# Shaping a minibinder against an annelid hemerythrin-like protein

A site that mixes exposed aromatic rings with lysines and acidic residues poses a chemical problem: a binder must cover the nonpolar surface without stranding charged groups away from water. The target here, a hemerythrin-like domain-containing protein from Annelida, presented such a site to a 67-residue minibinder.

Target sequence: MGFDIPEPYCWDESFATFYKQIDDEHKGLFQGIFKCAGARSDAGALASLLSVVETHFKNEEKTMEEKNYSDLANHRTIHAKFVADLKALKTPLNDQNVNFAKEWLVNHIKGTDFKYKGKLD

Starting binder: DPHYELLRRLTKFLRSLSESQFVALFIAMRAIYEDVKRRGIDSPEARMIARFWQIFLEVAANEGYHV

This is the structural model for those sequences.
């Protein structure tokens, strides 16, 4: 299926890319999703999550561009789709919305981001 | 994590190797890990060996190497 979803939903060392800025920003994404999951009617929490996600994707893509990472274009496409999916969400968030966000982040980090480990130096 | 930079450098190093170079080190690291595991040692050193072993497994998977 996918990678194991941590419970409680929180970044742990198994998600480390070993790039400090990226890992710090990933922690923020976990926190943003956790807050939305705990306050499903809070439109401010959802808006904050979207902002943190967009900022992170810009920073990550900039690093990939600066380091000439070979799969940057695919990463941009994957990122753009998730941003569009988040923008389509409306509060109150249902179970499907919350599970979607939780699963996406875990699978994206371990399934897609991990491919750049050792390549953004 | 106090070993963060070391693990990053290890990952970078392993991904810079040719397949044959990587496989040679992989075989050596597997032997070390399996020996430590067999002896049942639970020490900081044994835990670091296990962390190194996880990096080797991850690199092999990311590169698509047969090991």
């Amino acid at each position: 299926m996918g990678f194991d979803i941590p419970e409680p939903y929180c970044w742990d060392e198994s998600f480390a890319t070993f790039y400090k800025q990226i890992d710090d920003e990933h922690k923020g994404l976990f926190q943003g999703i956790f807050k939305c999951a705990g306050a499903r009617s809070d439109a401010g929490a959802l808006a904050s999550l979207l902002s943190v996600v967009e900022t992170h994707f810009k920073n990550e893509e900039k690093t990939m561009e600066e380091k000439n990472y070979s799969d940057l274009a695919n990463h941009r496409t994957i990122h753009a789709k998730f941003v569009a999916d988040l923008k389509a969400l409306k509060t109150p968030l249902n179970d499907q919305n919350v599970n979607f966000a939780k699963e996406w982040l875990v699978n994206h980090i371990k399934g897609t981001d991990f491919k750049y480990k050792g390549k953004l130096d | 994590d106090p070993h963060y930079e070391l693990l990053r450098r290890l990952t970078k190093f392993l991904r810079s190797l040719s397949e044959s170079q990587f496989v040679a080190l992989f075989i050596a690291m597997r032997a070390i890990y399996e020996d430590v595991k067999r002896r049942g040692i639970d020490s900081p050193e044994a835990r670091m060996i296990a962390r190194f072993w996880q990096i080797f497994l991850e690199v092999a998977a990311n590169e698509g190497y047969h090991v």

Every structure and outcome below was computed, and none came from an experiment.

In the starting model, binder helix 1 laid Tyr4, Leu7 and Arg8 against target Phe18. Helix 3 reached the same ring with Ile55 and met target Phe114 with Glu58 and Asn62. Each mutant was made from the running best binder, initially this design, and compared with it.

## The lysine-rich edge of the site

Lys12His and Arg15Phe, made together in helix 1, gave a predicted loss. Binder Lys12 had rested against target Asp121, while Arg15 had hydrogen-bonded to the backbone of target Lys115 and Lys117. Phenylalanine cannot supply those bonds, but the mutant could not be placed reliably, and neither mutation could be blamed alone.

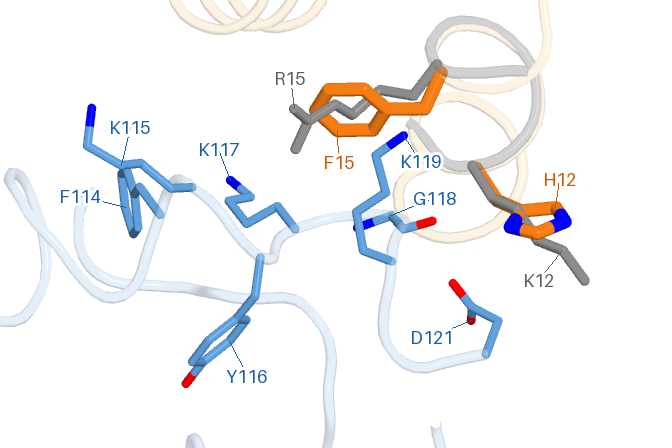
Arg15Phe and Lys12His overlaid on the earlier pose, with old side chains gray, new ones orange and target residues, including Lys115, Lys117 and Asp121, blue. In every panel, a dashed line is a polar contact in that particular model; the description keeps to bonds found in a majority of the models.

Glu58Arg, in helix 3, was disfavored by the calculation. The glutamate had touched target Phe114 and formed a salt bridge with target Lys117. No dependable pose emerged for the mutant, plausibly because an attraction to the lysine had become a repulsion.

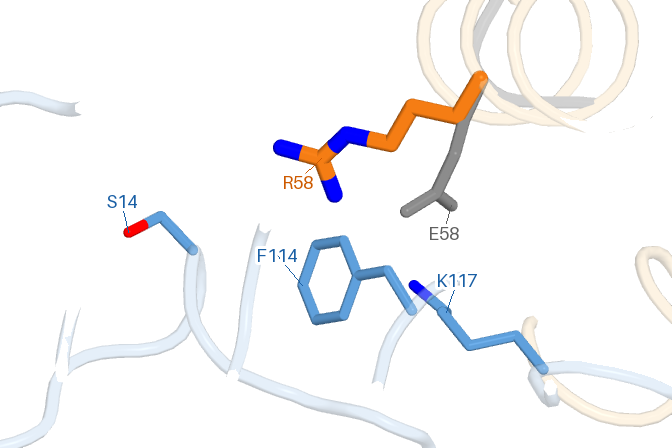
Glu58Arg overlaid on the earlier pose, near target Ser14, Phe114 and Lys117.

## Helix 3 beside target Phe114

Asn62Ile produced a large predicted gain and became the running best. Asparagine had hydrogen-bonded to the backbone of target Phe114, whereas isoleucine packed against both Phe114 and Lys117 of the target. Covering an aromatic residue and the hydrocarbon stem of a lysine was probably worth more than a bond that water could also provide.

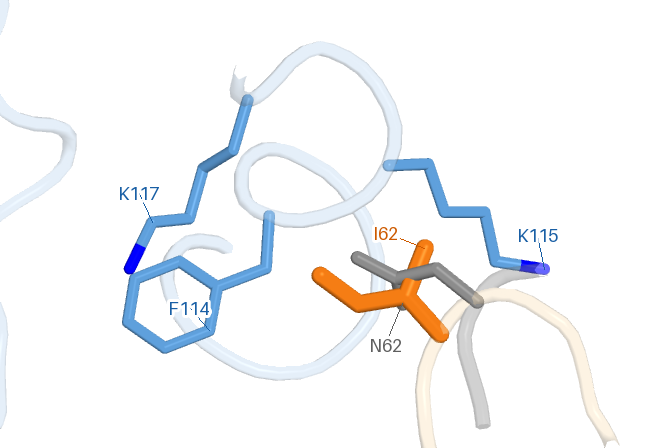
Asn62Ile with target Phe114, Lys115 and Lys117.

Thr11Asp with Ile62Gln was strongly disfavored. In helix 1, Asp11 replaced threonine's packing against target Lys117 with a salt bridge and touched target Phe18. Binder Gln62 traded packing for hydrogen bonds to the target backbone, and binder Tyr4 and Arg8 lost contact with target Tyr19. The new polar bonds apparently did not repay the lost packing, although each mutation's share was unknown.

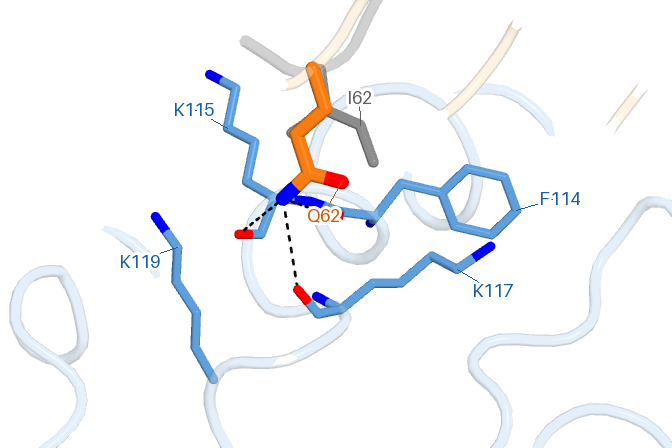
Ile62Gln with target Phe114, Lys115, Lys117 and Lys119.

Ile62Met brought a large predicted loss. Methionine met the same target residues, Phe114 and Lys117, so the contacts did not explain the difference. Perhaps the branched, stiffer isoleucine fitted more closely or gave up less freedom on binding.

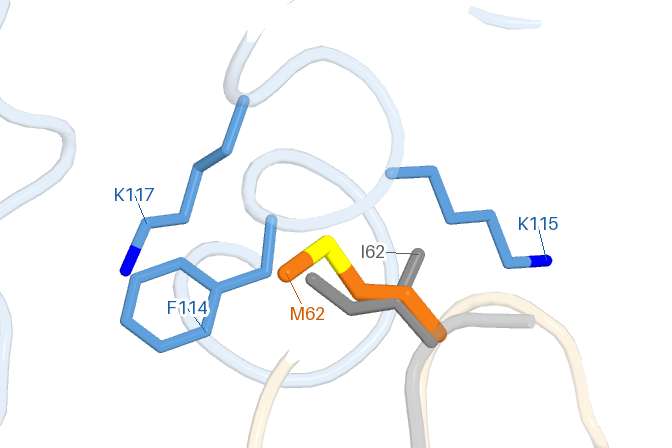
Ile62Met with target Phe114, Lys115 and Lys117.

## Backbone and charge around target Lys117

The calculation strongly disfavored Arg15Glu. Binder Arg15 lay against target Lys119, a like charge, so reversal might have seemed helpful. Yet glutamate cannot donate hydrogen bonds to backbone carbonyls, and the mutant had no reliable pose. Arginine's backbone bonds probably outweighed the repulsion.

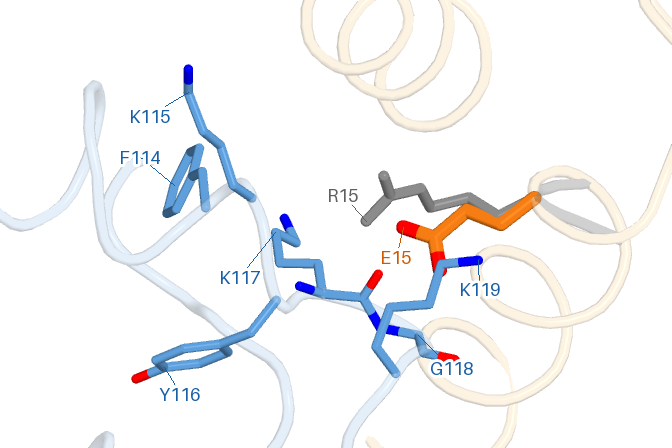
Arg15Glu overlaid on the earlier pose, near target Lys115, Lys117 and Lys119.

Pairing Arg15Lys with Ile62Pro led to a large predicted loss, with the binder's placement uncertain. Lysine kept the charge but lacked the broad guanidinium group that suited the target backbone. Proline removed isoleucine from beside target Phe114 and may have distorted helix 3. Either could have been responsible.

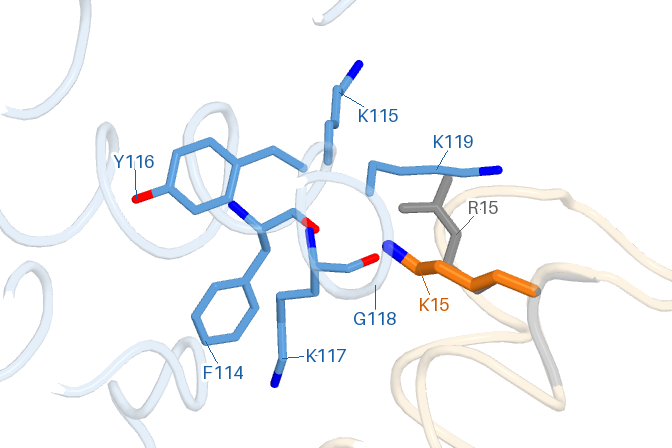
Arg15Lys overlaid on the earlier pose, near target Lys115, Lys117 and Lys119.

Glu58Asp left the prediction essentially unchanged and was not kept. The shorter acid preserved the salt bridge to target Lys117, suggesting that charge mattered more than reach. Elsewhere, binder Arg51 paired with target Glu13, while binder Tyr4 lost touch with target Tyr19.

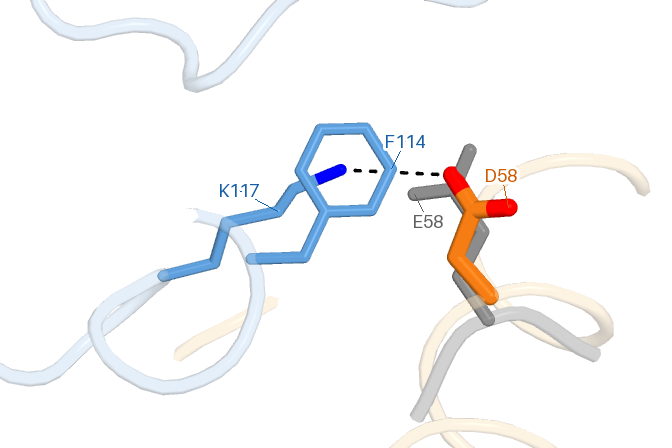
Glu58Asp with target Phe114 and Lys117.

Tyr4Ile and Arg15Met together were heavily disfavored. Binder Tyr4 had spread across target Phe18, Tyr19, Lys20 and Asp23, hydrogen-bonding to the aspartate. Isoleucine offered neither ring nor hydroxyl, and methionine could not replace arginine's backbone bonds. The lack of a credible pose may have reflected damage at either end of the helix 1 contact.

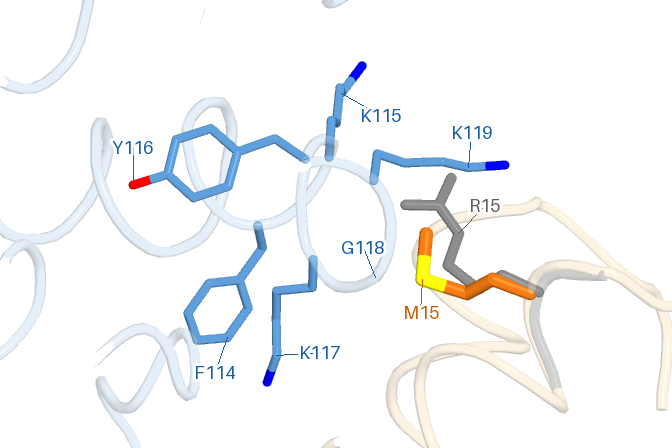
Arg15Met overlaid on the earlier pose, near target Lys115, Lys117 and Lys119.

## The polar face of helix 3

Gln54Arg combined with Glu58Asp gave a predicted gain, and both were carried forward. Binder Asp58 retained the bridge to target Lys117, and binder Arg51 again paired with target Glu13. Since Glu58Asp alone had been neutral, Arg54 made the difference in this setting. Neither glutamine nor arginine held a steady target contact there, so the reason remained unclear.

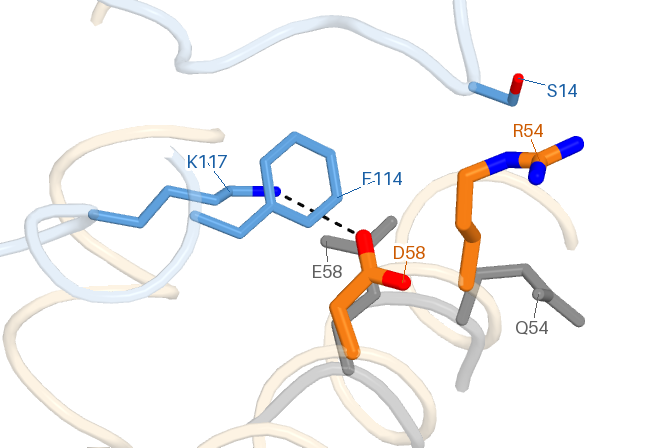
Gln54Arg and Glu58Asp with target Ser14, Phe114 and Lys117.

Asp58His caused a large predicted loss. Histidine still hydrogen-bonded to target Lys117, but the salt bridge was gone. A mostly neutral partner seemed a poor substitute for a carboxylate beside this lysine.

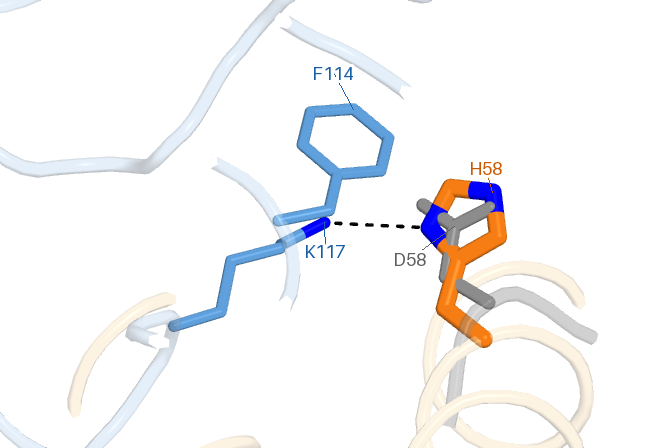
Asp58His with target Phe114 and Lys117.

The mutant carrying Arg54Gln and Ile62Gln was strongly disfavored and could not be positioned with confidence. It undid the helpful change at binder position 54 and put a polar amide where isoleucine had covered target Phe114 and Lys117. Both mutations may have contributed.

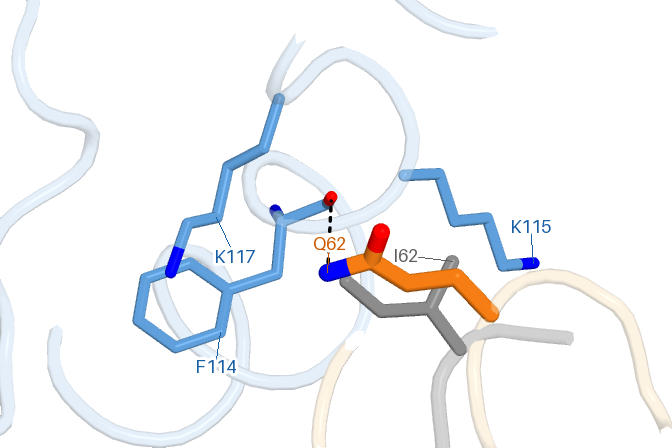
Ile62Gln with target Phe114, Lys115 and Lys117.

Arg51Pro with Arg54Trp yielded a large predicted loss and no trustworthy pose. Proline removed the arginine that had paired with target Glu13 and, lacking a backbone amide hydrogen, may have disrupted helix 3. Tryptophan replaced a charge with a bulky ring at a position without steady contacts. Their effects were not separated.

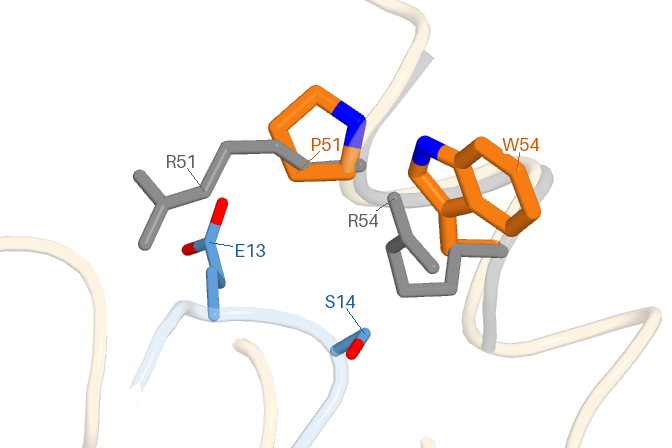
Arg51Pro and Arg54Trp overlaid on the earlier pose, near target Glu13 and Ser14.

## The margins of the interface

Ala61Arg was favored by the calculation and entered the running best. Alanine had made no lasting target contact, but arginine reached from helix 3 to lie against target Phe3 and hydrogen-bond to the backbone of target Lys110. This wider footprint apparently outweighed the loss of contact between binder Ile62 and target Lys117.

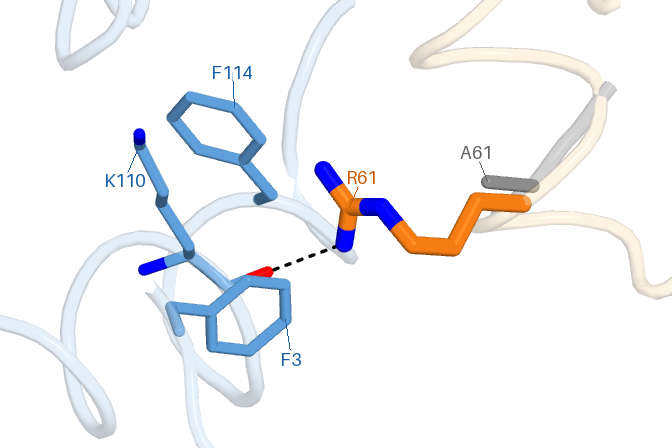
Ala61Arg with target Phe3, Lys110 and Phe114.

Leu57Lys made no appreciable difference to the prediction and was set aside. Neither side chain engaged the target steadily from this helix 3 position, which may explain why adding a charge was tolerated.

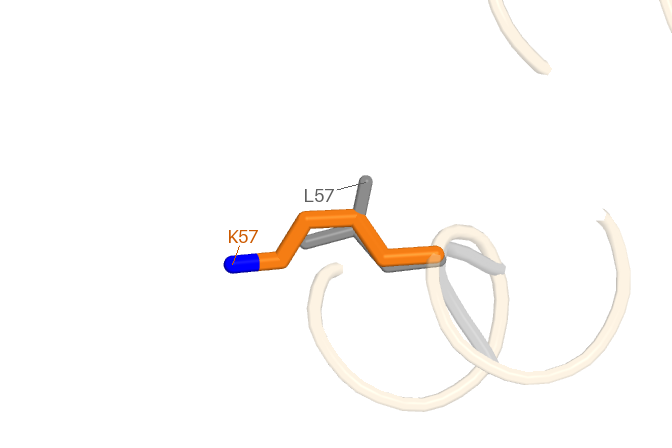
Leu57Lys, with no target residue near enough to be drawn.

Phe13Tyr, in helix 1, was neutral in the calculation, and the running best stood. The ring had no persistent target contact, and the added hydroxyl found none.

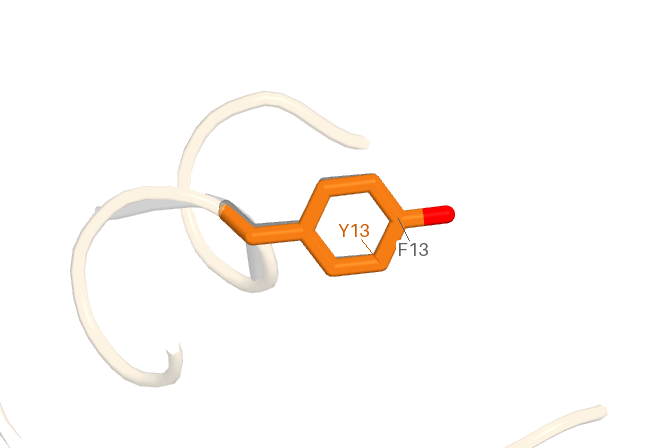
Phe13Tyr, with no target residue within drawing range.

## Helix 3 between target Phe18 and Phe114

Arg54Glu and Ile62Glu together incurred a large predicted loss. In the running best, binder Arg54 now bridged to target Glu13 and touched target Ser14, while Ile62 lay against target Phe114. The mutant's pose was unresolved. Repulsion from target Glu13 and a charge beside the aromatic ring were both plausible causes.

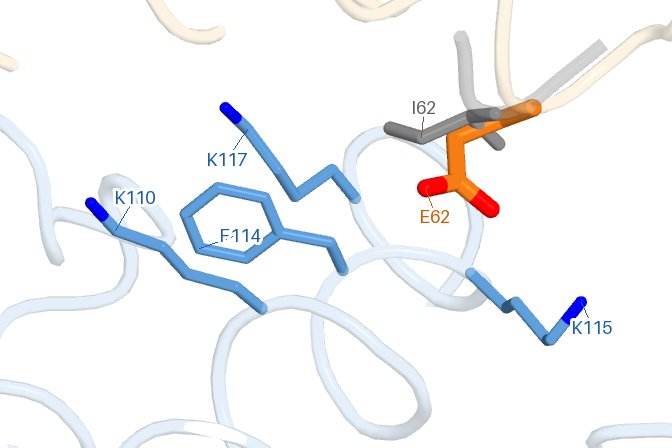
Ile62Glu with target Lys110, Phe114, Lys115 and Lys117.

Ile55Thr with Leu57Lys gave a predicted gain and became the running best. Isoleucine had packed against target Phe18, which threonine only grazed, and binder Lys57 still had no steady partner. Binder Tyr4 regained target Tyr19, while binder Lys12 left target Asp121. The earlier neutrality of Leu57Lys pointed to Thr55, alone or in combination. A smaller side chain may have let helix 1 settle differently, though the contacts gave no clear explanation.

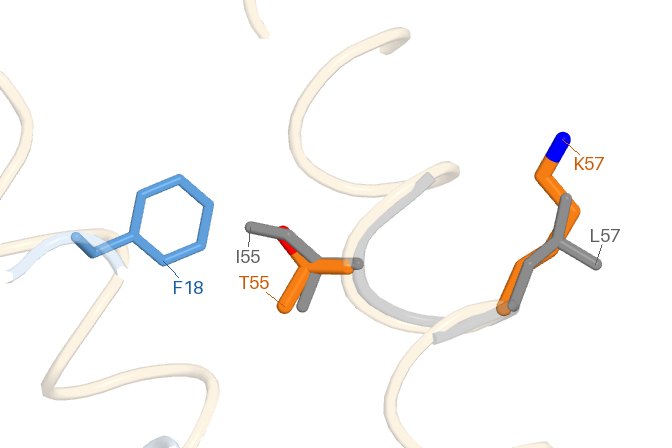
Ile55Thr and Leu57Lys with target Phe18.

Asp58Tyr was strongly disfavored. Aspartate had touched target Phe114 and paired with target Lys117, whereas the tyrosine mutant found no convincing placement. As with arginine and histidine at this position, the missing negative charge was the likely cause.

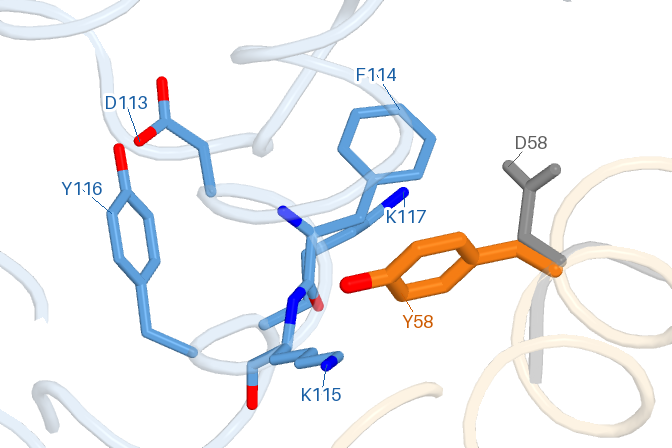
Asp58Tyr overlaid on the earlier pose, near target Asp113, Phe114 and Lys117.

## The interface as a whole

The overall best design carried Gln54Arg, Ile55Thr, Leu57Lys, Glu58Asp, Ala61Arg and Asn62Ile. It showed a large predicted gain over the start, and its interface was modelled with confidence.

Final binder: DPHYELLRRLTKFLRSLSESQFVALFIAMRAIYEDVKRRGIDSPEARMIARFWRTFKDVARIEGYHV

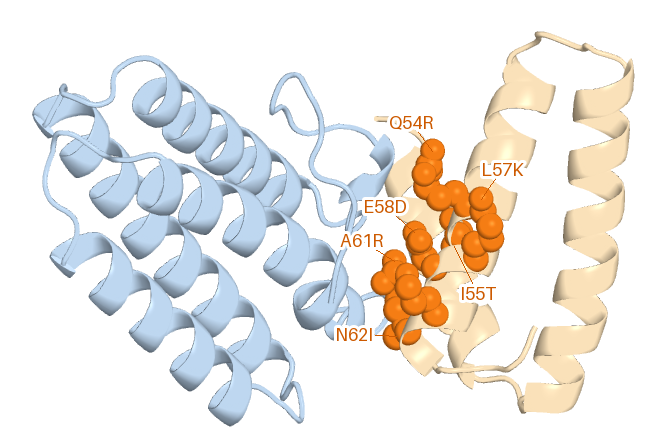
The final complex, with the target pale blue, the binder pale orange and side chains that differ from the start as orange spheres.

On binder helix 3, the predictions favored isoleucine at 62 against target Phe114, an acid of either length at 58 for target Lys117, and arginine at 61 reaching target Phe3 and Lys110. They also favored arginine at 54, beside the bridge from binder Arg51 to target Glu13, and threonine at 55, at least alongside Lys57.

On helix 1, the favored design kept Tyr4, Leu7 and Arg8 around target Phe18, although none was tested alone. It also kept Arg15 as a hydrogen-bond donor to the target backbone, and every mutant that replaced this arginine fared worse.

The predictions argued against removing the negative charge at binder position 58, reversing the charge at 15, or assuming that any hydrophobic residue would serve at 62. Polar replacements at 62 and prolines in helix 3 also looked unfavorable, though that evidence came mainly from paired mutations.